# Mutating a minibinder against a 4'-phosphopantetheinyl transferase domain

Our target is a 4'-phosphopantetheinyl transferase domain-containing protein from unclassified Candidatus Omnitrophota.

Here is the target sequence: MISNGVDLIELKKAKNIYRAHKRCLDSFFSLQEIAYIQKSRNAHERFAILLAAKESVFKAVCRLETGLSVFKDIEVVLERGNYFSVKFSGLSKKPKVAFSIIKNKKYVVVQCVGT

And here is our starting binder: MSEESRELAELLERLLENLRRQYPHGRFRLFHPRRGRFVEPEEVRSPEEISDELIIVPEGEDPEAVARSARRARLR

Backbone model:
């Protein structure tokens, strides 16, 4: 069975959300994810990418009856070659996932496929 | 068609094209739960429809079952 999830975040909204939550990022993101976000001159863009990625993964794997419930259950990992993979915490069955990330000046869209 | 709608349609077309490349034997359609039908990318009017409404349904799947599962599966 192929499962998928899609999410979109407007970059203008992401900037506002980032400003509102940047003092509590560790409630939602791993230390590695926070470092990835904060090393950019456009931190809100990386924040948007990771949020959309986590949400798209959650949507995709929820049909596979996983125990995911919070953002920190899903760690998005930047791999060599500028693509993302995922680590799951607390899962007995770990789905295989693949990402597609599309962005422009206004939007980030992430699609995740799980098997 | 507004400029925003055109931009969103282009993003959705790129997304569907990526899916077809990854799964060349699979067919995928956009389902709009509130409209109760499948839609083309050009029929999307706002970013919220993508984030909150639209689901991508593989051929042969029940769109209402996929939509129900997707609504429960939200972190935000």

Every structure and every change in binding you will see is a computed prediction, not a laboratory measurement.

## Trial 1: Y23L+E48K

We begin with Y23L+E48K. Binder Y23 rests against target I2 and V113, while binder E48 forms a salt bridge with target K13, close to the like-charged E10. The predicted call: essentially nothing happens to binding.

L23 keeps both hydrophobic partners, and K48 finds no lasting contact. Apparently neither the ring nor the salt bridge is essential. The starting design remains our best so far, which I will call the incumbent.

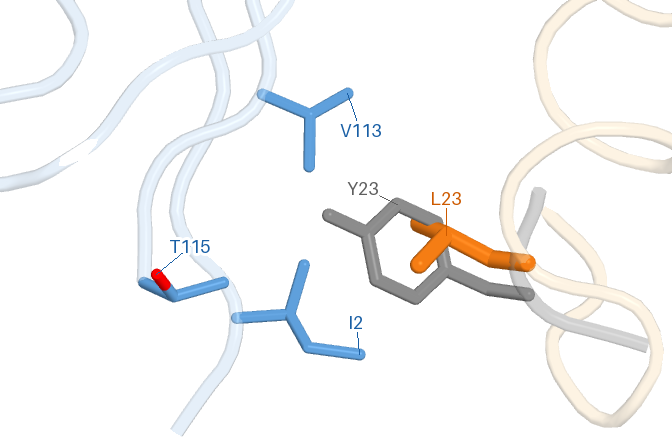
Y23L beside target I2, V113 and T115, with the old side chain gray, the new one orange and target residues blue. Dashes in these pictures mark polar contacts in a single prediction; the text goes by what most predictions agree on, which may be fewer bonds.

## Trial 2: L11M+S51L+A65V

Binder L11 lies against target Y107 and V109, S51 makes a backbone hydrogen bond to target K59, and A65 has no regular partner. Carrying L11M+S51L+A65V, the modelled complex appears far less stable than the incumbent.

The binder cannot be placed reliably, so we have no contacts to tell us which mutation is responsible. We keep none.

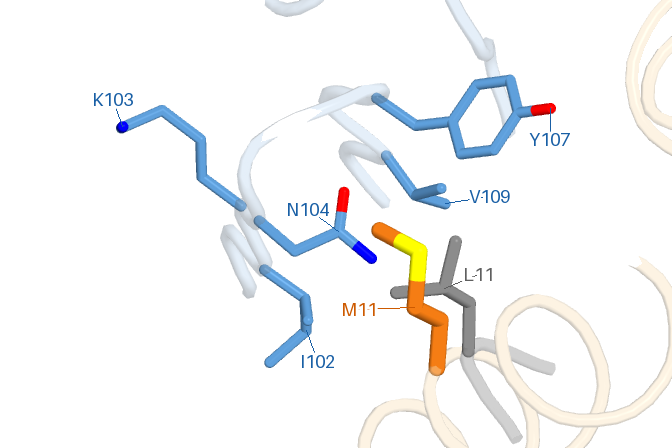
L11M with target I102, N104, Y107 and V109.

## Trial 3: N18E+S51A+L75A

Binder N18 hydrogen-bonds to target S100, and S51 to target K59. Near the binder's end, L75 nestles among target K54, E55, F58, V70 and F71. Judged against the incumbent, N18E+S51A+L75A confers diminished predicted binding.

E18 still touches target S100, without the hydrogen bond, and A51 preserves the backbone bond. A75 loses all the leucine's contacts. Vacating that largely hydrophobic patch is a plausible cost, though we cannot separate the three mutations.

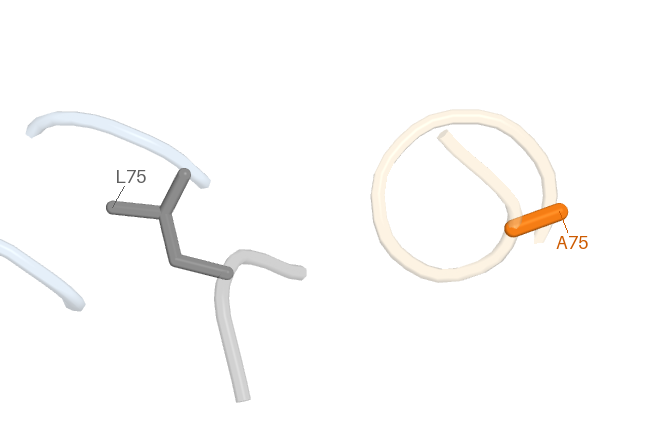
L75A, with the old binder laid onto the new pose and no target residue near enough to draw.

## Trial 4: P47L+E48S+S51A

In the binder's second helix, P47 sits against target L8, E10 and Y107, while E48 and S51 reach target K13 and K59. Should P47L+E48S+S51A be made, recognition of the target is expected to deteriorate sharply.

No trustworthy pose emerges. Proline restricts the backbone and often suits the start of a helix, so I suspect its loss, but that is only a guess.

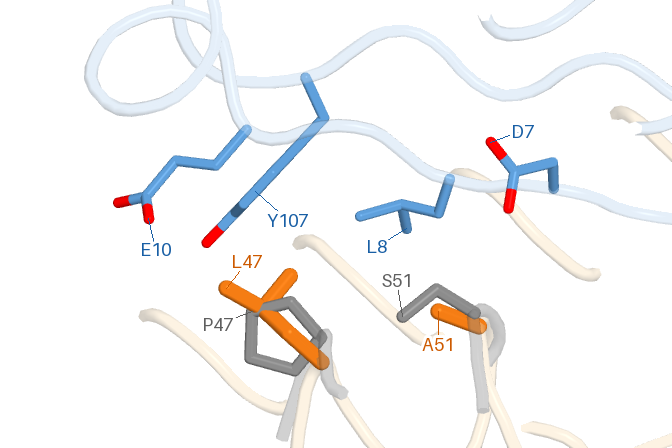
P47L and S51A near target D7, L8, E10 and Y107.

## Trial 5: S51A+A70Q

Now we look at S51A+A70Q. Binder S51 has its backbone bond to target K59, and A70, in the third helix, has no consistent contact. The predicted call: greatly enhanced binding. This is our new incumbent.

A51 keeps the bond and adds packing against target L8. Q70 hydrogen-bonds to the backbone of target N4 and leans on K59. A methyl group suits a leucine neighbour, and glutamine can span a gap that alanine cannot, so either or both may contribute.

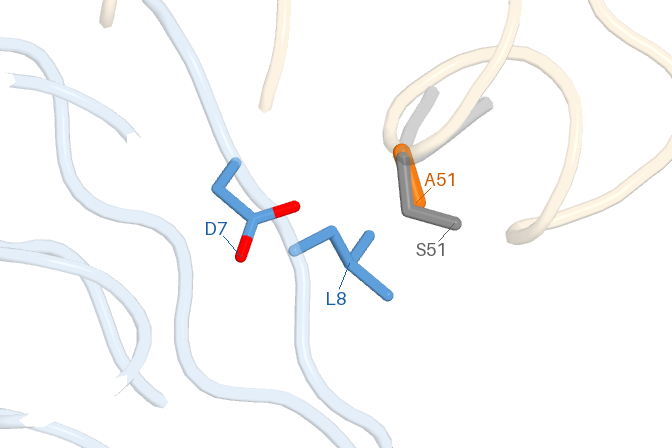
S51A beside target D7 and L8.

## Trial 6: L19P+Q22I

In the binder's first helix, L19 only grazes target Q111 and V113, and Q22 holds nothing steadily. With L19P+Q22I, the computed complex looks much less stable than the incumbent.

P19 meets target V113, and I22 reaches target V97, A98, V113 and T115. Yet binder A51 and Q70 lose their recently gained packing. Proline lacks the amide hydrogen a helix needs, so distortion may outweigh the added contacts.

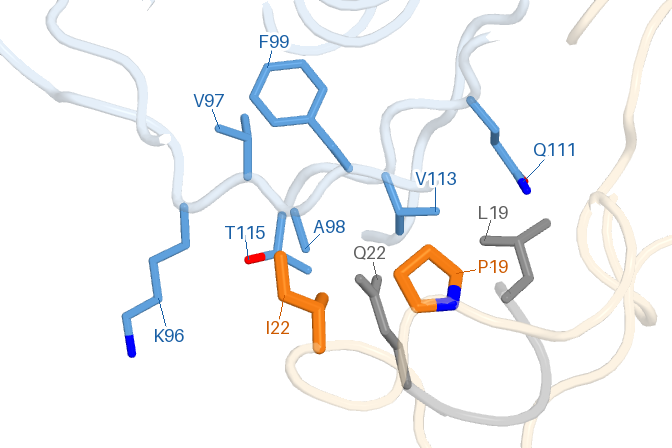
Q22I and L19P near target V97, A98, V113 and T115, with the old binder laid onto the new pose.

## Trial 7: F28Y+A73F

Binder F28 touches target I2, and A73 fits against target F58 and C62. Relative to the incumbent, F28Y+A73F gives weaker predicted binding.

Y28 hardly reaches target I2. F73 finds target F58, V70 and F71 and makes a backbone bond to E55, while binder L75 loses its own bond to that residue. The large ring may be intruding on its neighbour's site.

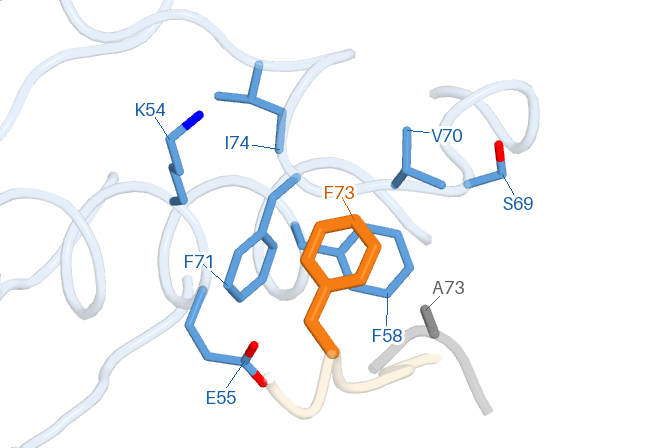
A73F among target E55, F58, V70 and F71, with the old binder superimposed on the new pose.

## Trial 8: L11I

In the incumbent, binder L11 packs against target I102, Y107 and V109. Should we make L11I, recognition is predicted to improve, so it joins S51A+A70Q in the incumbent.

Isoleucine keeps the same partners but branches closer to the backbone. Further along the helix, binder L15 and N18 gain hydrogen bonds to target Q111, and L19 meets target N4. This mutation comes alone and earns the credit. My reading is that its shape seats the helix better on the target's strands.

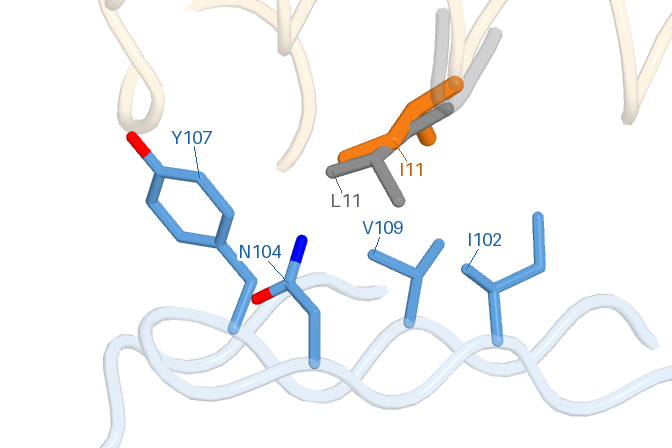
L11I against target I102, N104, Y107 and V109.

## Trial 9: A65E

Next is A65E, at a position in the binder's third helix with no sustained target contact. The predicted call: binding stays about the same.

E65 merely brushes target R63. The charges are complementary, but probably meet too loosely to matter, and we keep alanine.

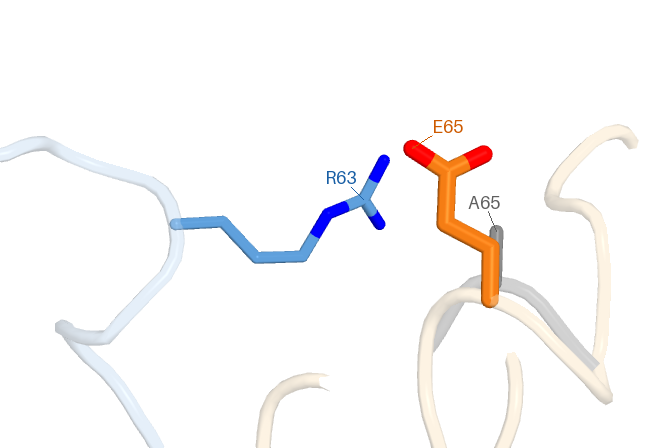
A65E near target R63.

## Trial 10: E48I+I56Y

Binder E48 pairs with target K13, and I56, on a strand, makes a backbone hydrogen bond to target N4. Carrying E48I+I56Y, the modelled complex appears less stable than the incumbent.

I48 loses contact. Y56 keeps the bond and touches target V6, but binder I11 and L15 give up part of their hold. Since trial 1 tolerates losing the salt bridge, I lean toward the bulky tyrosine disturbing the first helix.

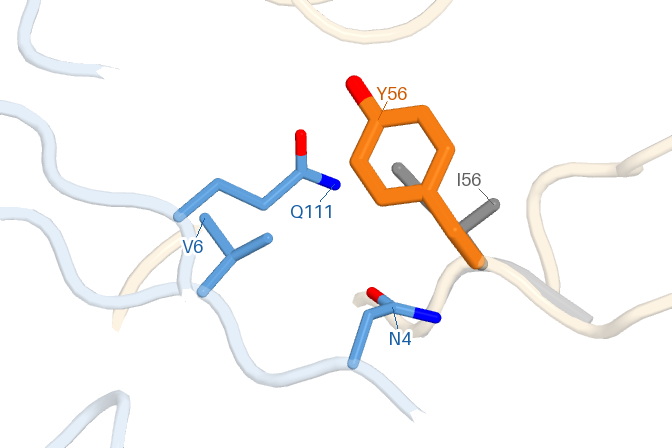
I56Y with target N4, V6 and Q111.

## Trial 11: E4R

Binder E4 hydrogen-bonds to target Y107 and sits near another negative charge, target E10. Judged against the incumbent, E4R confers no real change in predicted binding.

R4 only skims target Y107 and forms no salt bridge with E10. Relieved repulsion may offset the lost bond, or this position may simply matter little. We keep E4.

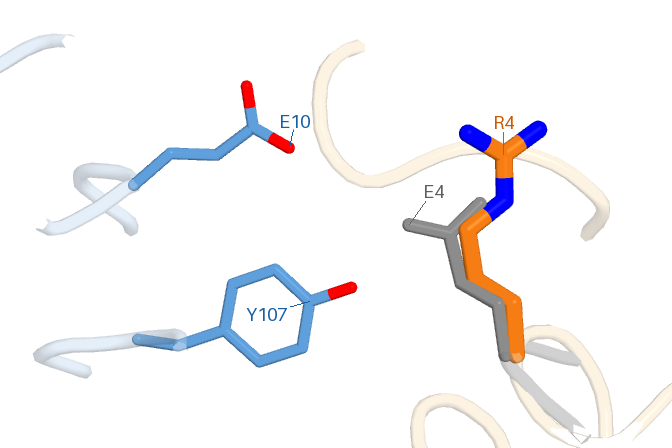
E4R beside target E10 and Y107.

## Trial 12: L15Y+Y23T

Binder L15 is surrounded by target V6, I102, V109 and Q111, and Y23 covers target I2 and V113. Should L15Y+Y23T be made, we expect recognition to deteriorate severely.

Y15 hydrogen-bonds to target N4 and the backbone of G5, but leaves I102 and V109. T23 retains only target I2. The new polar bonds seem a poor exchange for hydrophobic packing at the two positions.

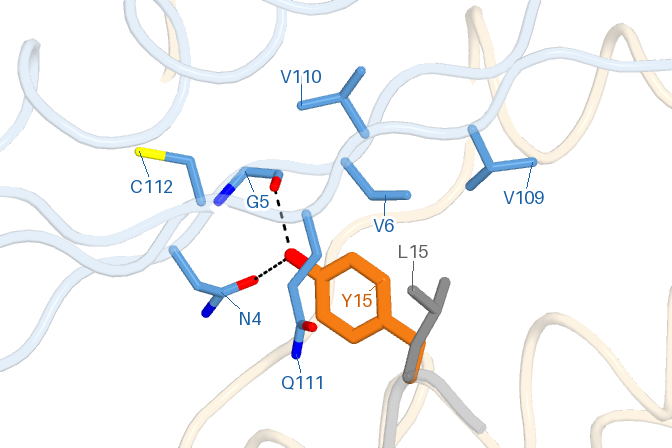
L15Y among target N4, G5, V6, V109 and Q111.

## Trial 13: Q22H+S69N

Consider Q22H+S69N. Binder Q22 lightly contacts target S100 and V113, and binder S69 rests on target R63. The predicted call: no appreciable effect on binding.

H22 settles against target V113, and N69 stays on R63. Elsewhere, binder Y23 gains a hydrogen bond while N18 loses one. These exchanges plausibly cancel, and the incumbent stands.

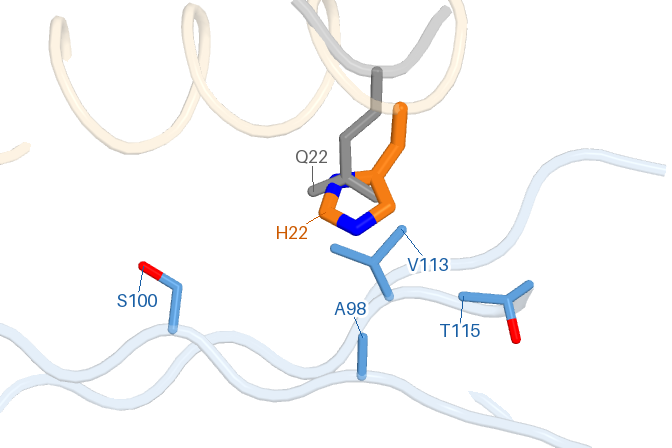
Q22H near target A98, S100, V113 and T115.

## Trial 14: I11L+I50L+I56V

Binder I11 contacts target I102, Y107 and V109, I50 touches target L8, and I56 bonds to target N4. With I11L+I50L+I56V, the predicted complex appears far less stable than the incumbent.

L11 keeps its partners and adds target K103 and N104, but the binder's hydrogen bonds to target Q111 disappear, mirroring trial 8. L50 lets go of target L8, while V56 keeps its bond and touches V6. Reversing L11I probably explains part of the loss. Notice how much can depend on shape when every side chain stays hydrophobic.

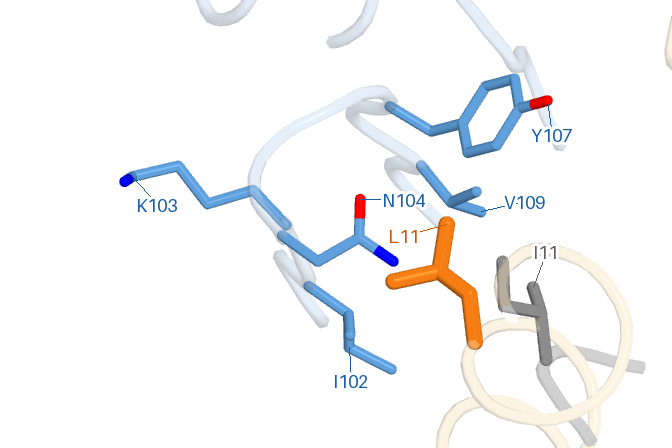
I11L with target I102, K103, N104, Y107 and V109.

## Trial 15: L19V+L75I

Binder L19 lies against target N4 and V113. L75 contacts target F58, V70 and F71, with a backbone bond to E55. Compared with the incumbent, L19V+L75I confers greatly diminished binding in the prediction.

V19 shifts to target Q111, and I75 abandons its patch for the target's F28. Both replacements branch next to the backbone. That shape helps at position 11, but may fit poorly at one or both of these sites.

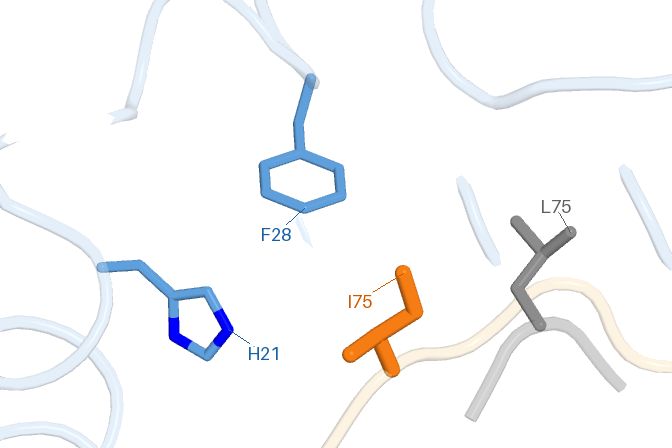
L75I near target H21 and F28, with the old binder laid onto the new pose.

## Trial 16: R14E+Q70F+L75A

Binder R14 touches target I102, Q70 links target N4 and K59, and L75 occupies the patch around target F58. Should R14E+Q70F+L75A be made, recognition is predicted to worsen.

E14 still touches target I102. F70 packs against target K59 and C62 but cannot make glutamine's hydrogen bond, and A75 again holds nothing. Either loss could account for the decline.

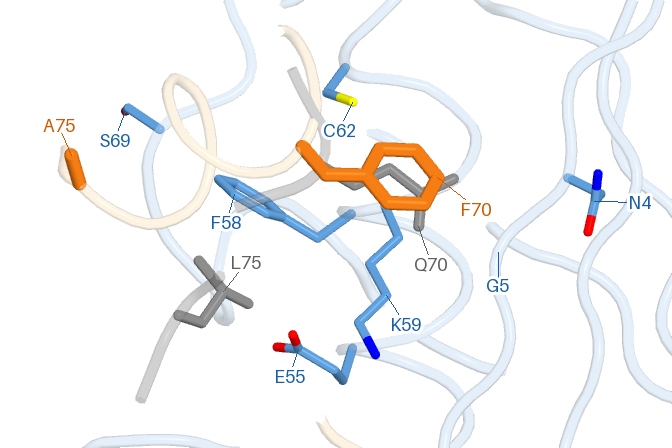
Q70F and L75A with target N4, E55, F58, K59 and C62.

## Trial 17: E4D

We turn to E4D, which shortens the binder glutamate that bonds to target Y107 near E10. The predicted call: binding is about unchanged, so the incumbent stays.

D4 trades that bond for a salt bridge with target K106. Together with trial 11, this suggests a permissive position.

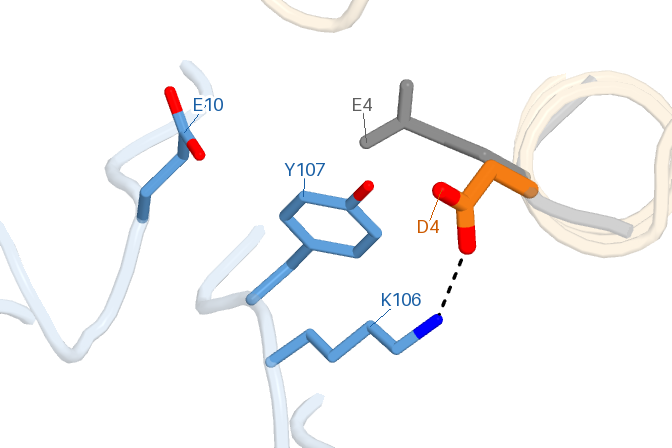
E4D beside target E10, K106 and Y107.

## Trial 18: G26S+S69A+L75K

Binder G26 has no stable partner, binder S69 touches target R63, and L75 sits on target F58, V70 and F71. Carrying G26S+S69A+L75K, the modelled complex appears more stable than the incumbent, and we carry all three forward.

S26 just grazes target I2, and A69 contacts target C62 as well as R63. K75 retains target F58, F71 and the bond to E55, and adds a hydrogen bond to the backbone of the target's own S69. Binder R76 also gains contacts with target L8 and L51. Lysine's long carbon chain may stand in for leucine while offering a polar tip, though no mutation is isolated here.

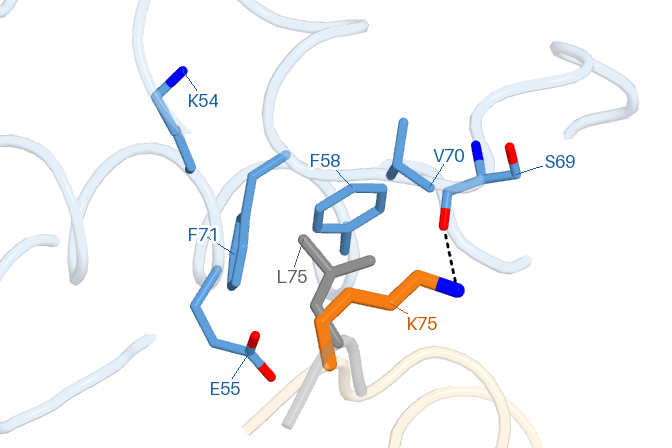
L75K among target E55, F58, S69, V70 and F71.

## Trial 19: P47D

Binder P47 is tucked against target L8, E10 and Y107. Judged against the incumbent, P47D confers much weaker predicted binding.

D47 still touches target L8 and Y107, but brings a negative charge close to E10, and binder N18 loses its hydrogen bonds. Repulsion may contribute. Since the variant with uncharged leucine also fares badly in trial 4, proline's compact, rigid shape probably matters too.

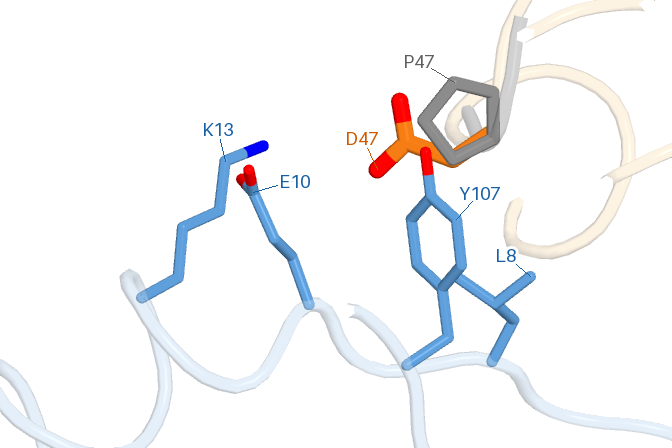
P47D near target L8, E10, K13 and Y107.

## What this target wants

Our overall best comes from trial 18. It carries L11I+G26S+S51A+S69A+A70Q+L75K, has a confidently modelled interface, and is predicted to bind far better than the starting design.

Here is its sequence: MSEESRELAEILERLLENLRRQYPHSRFRLFHPRRGRFVEPEEVRSPEEIADELIIVPEGEDPEAVARAQRRARKR

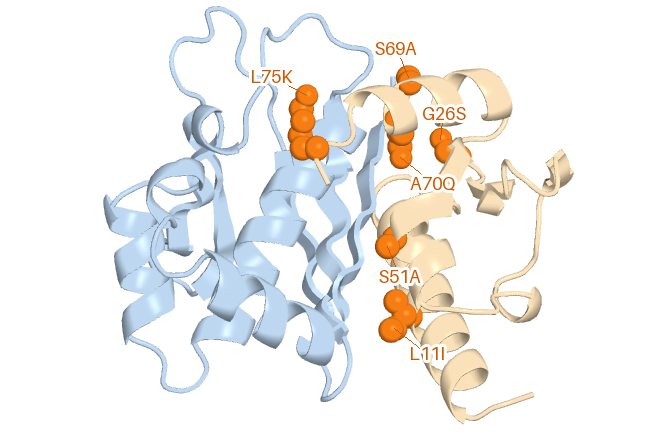
The final complex, with the target pale blue, the binder pale orange and side chains that differ from the start as orange spheres.

Along the binder's first helix, the predictions favor closely fitting aliphatic side chains facing target V6, I102, Y107 and V109. Isoleucine at 11 is the clearest case, with less direct support for leucine at 15 and, further along, at 19. Around target L8, they favor proline at binder position 47, accompanied by I50 and a small alanine at 51.

Toward the binder's end, they favor glutamine at 70 reaching the target backbone, small residues at 69 and 73, and lysine or leucine at 75 against target F58 and F71. These preferences come from combined mutations, so hold them more loosely.

The predictions are largely indifferent to the charge changes tried at binder positions 4 and 65. They disfavor an acid at 47 beside target E10, and designs with proline at 19, aromatic bulk at 15, 56 or 73, or alanine or isoleucine at 75. Above all, they favor new contacts that leave the main anchors seated.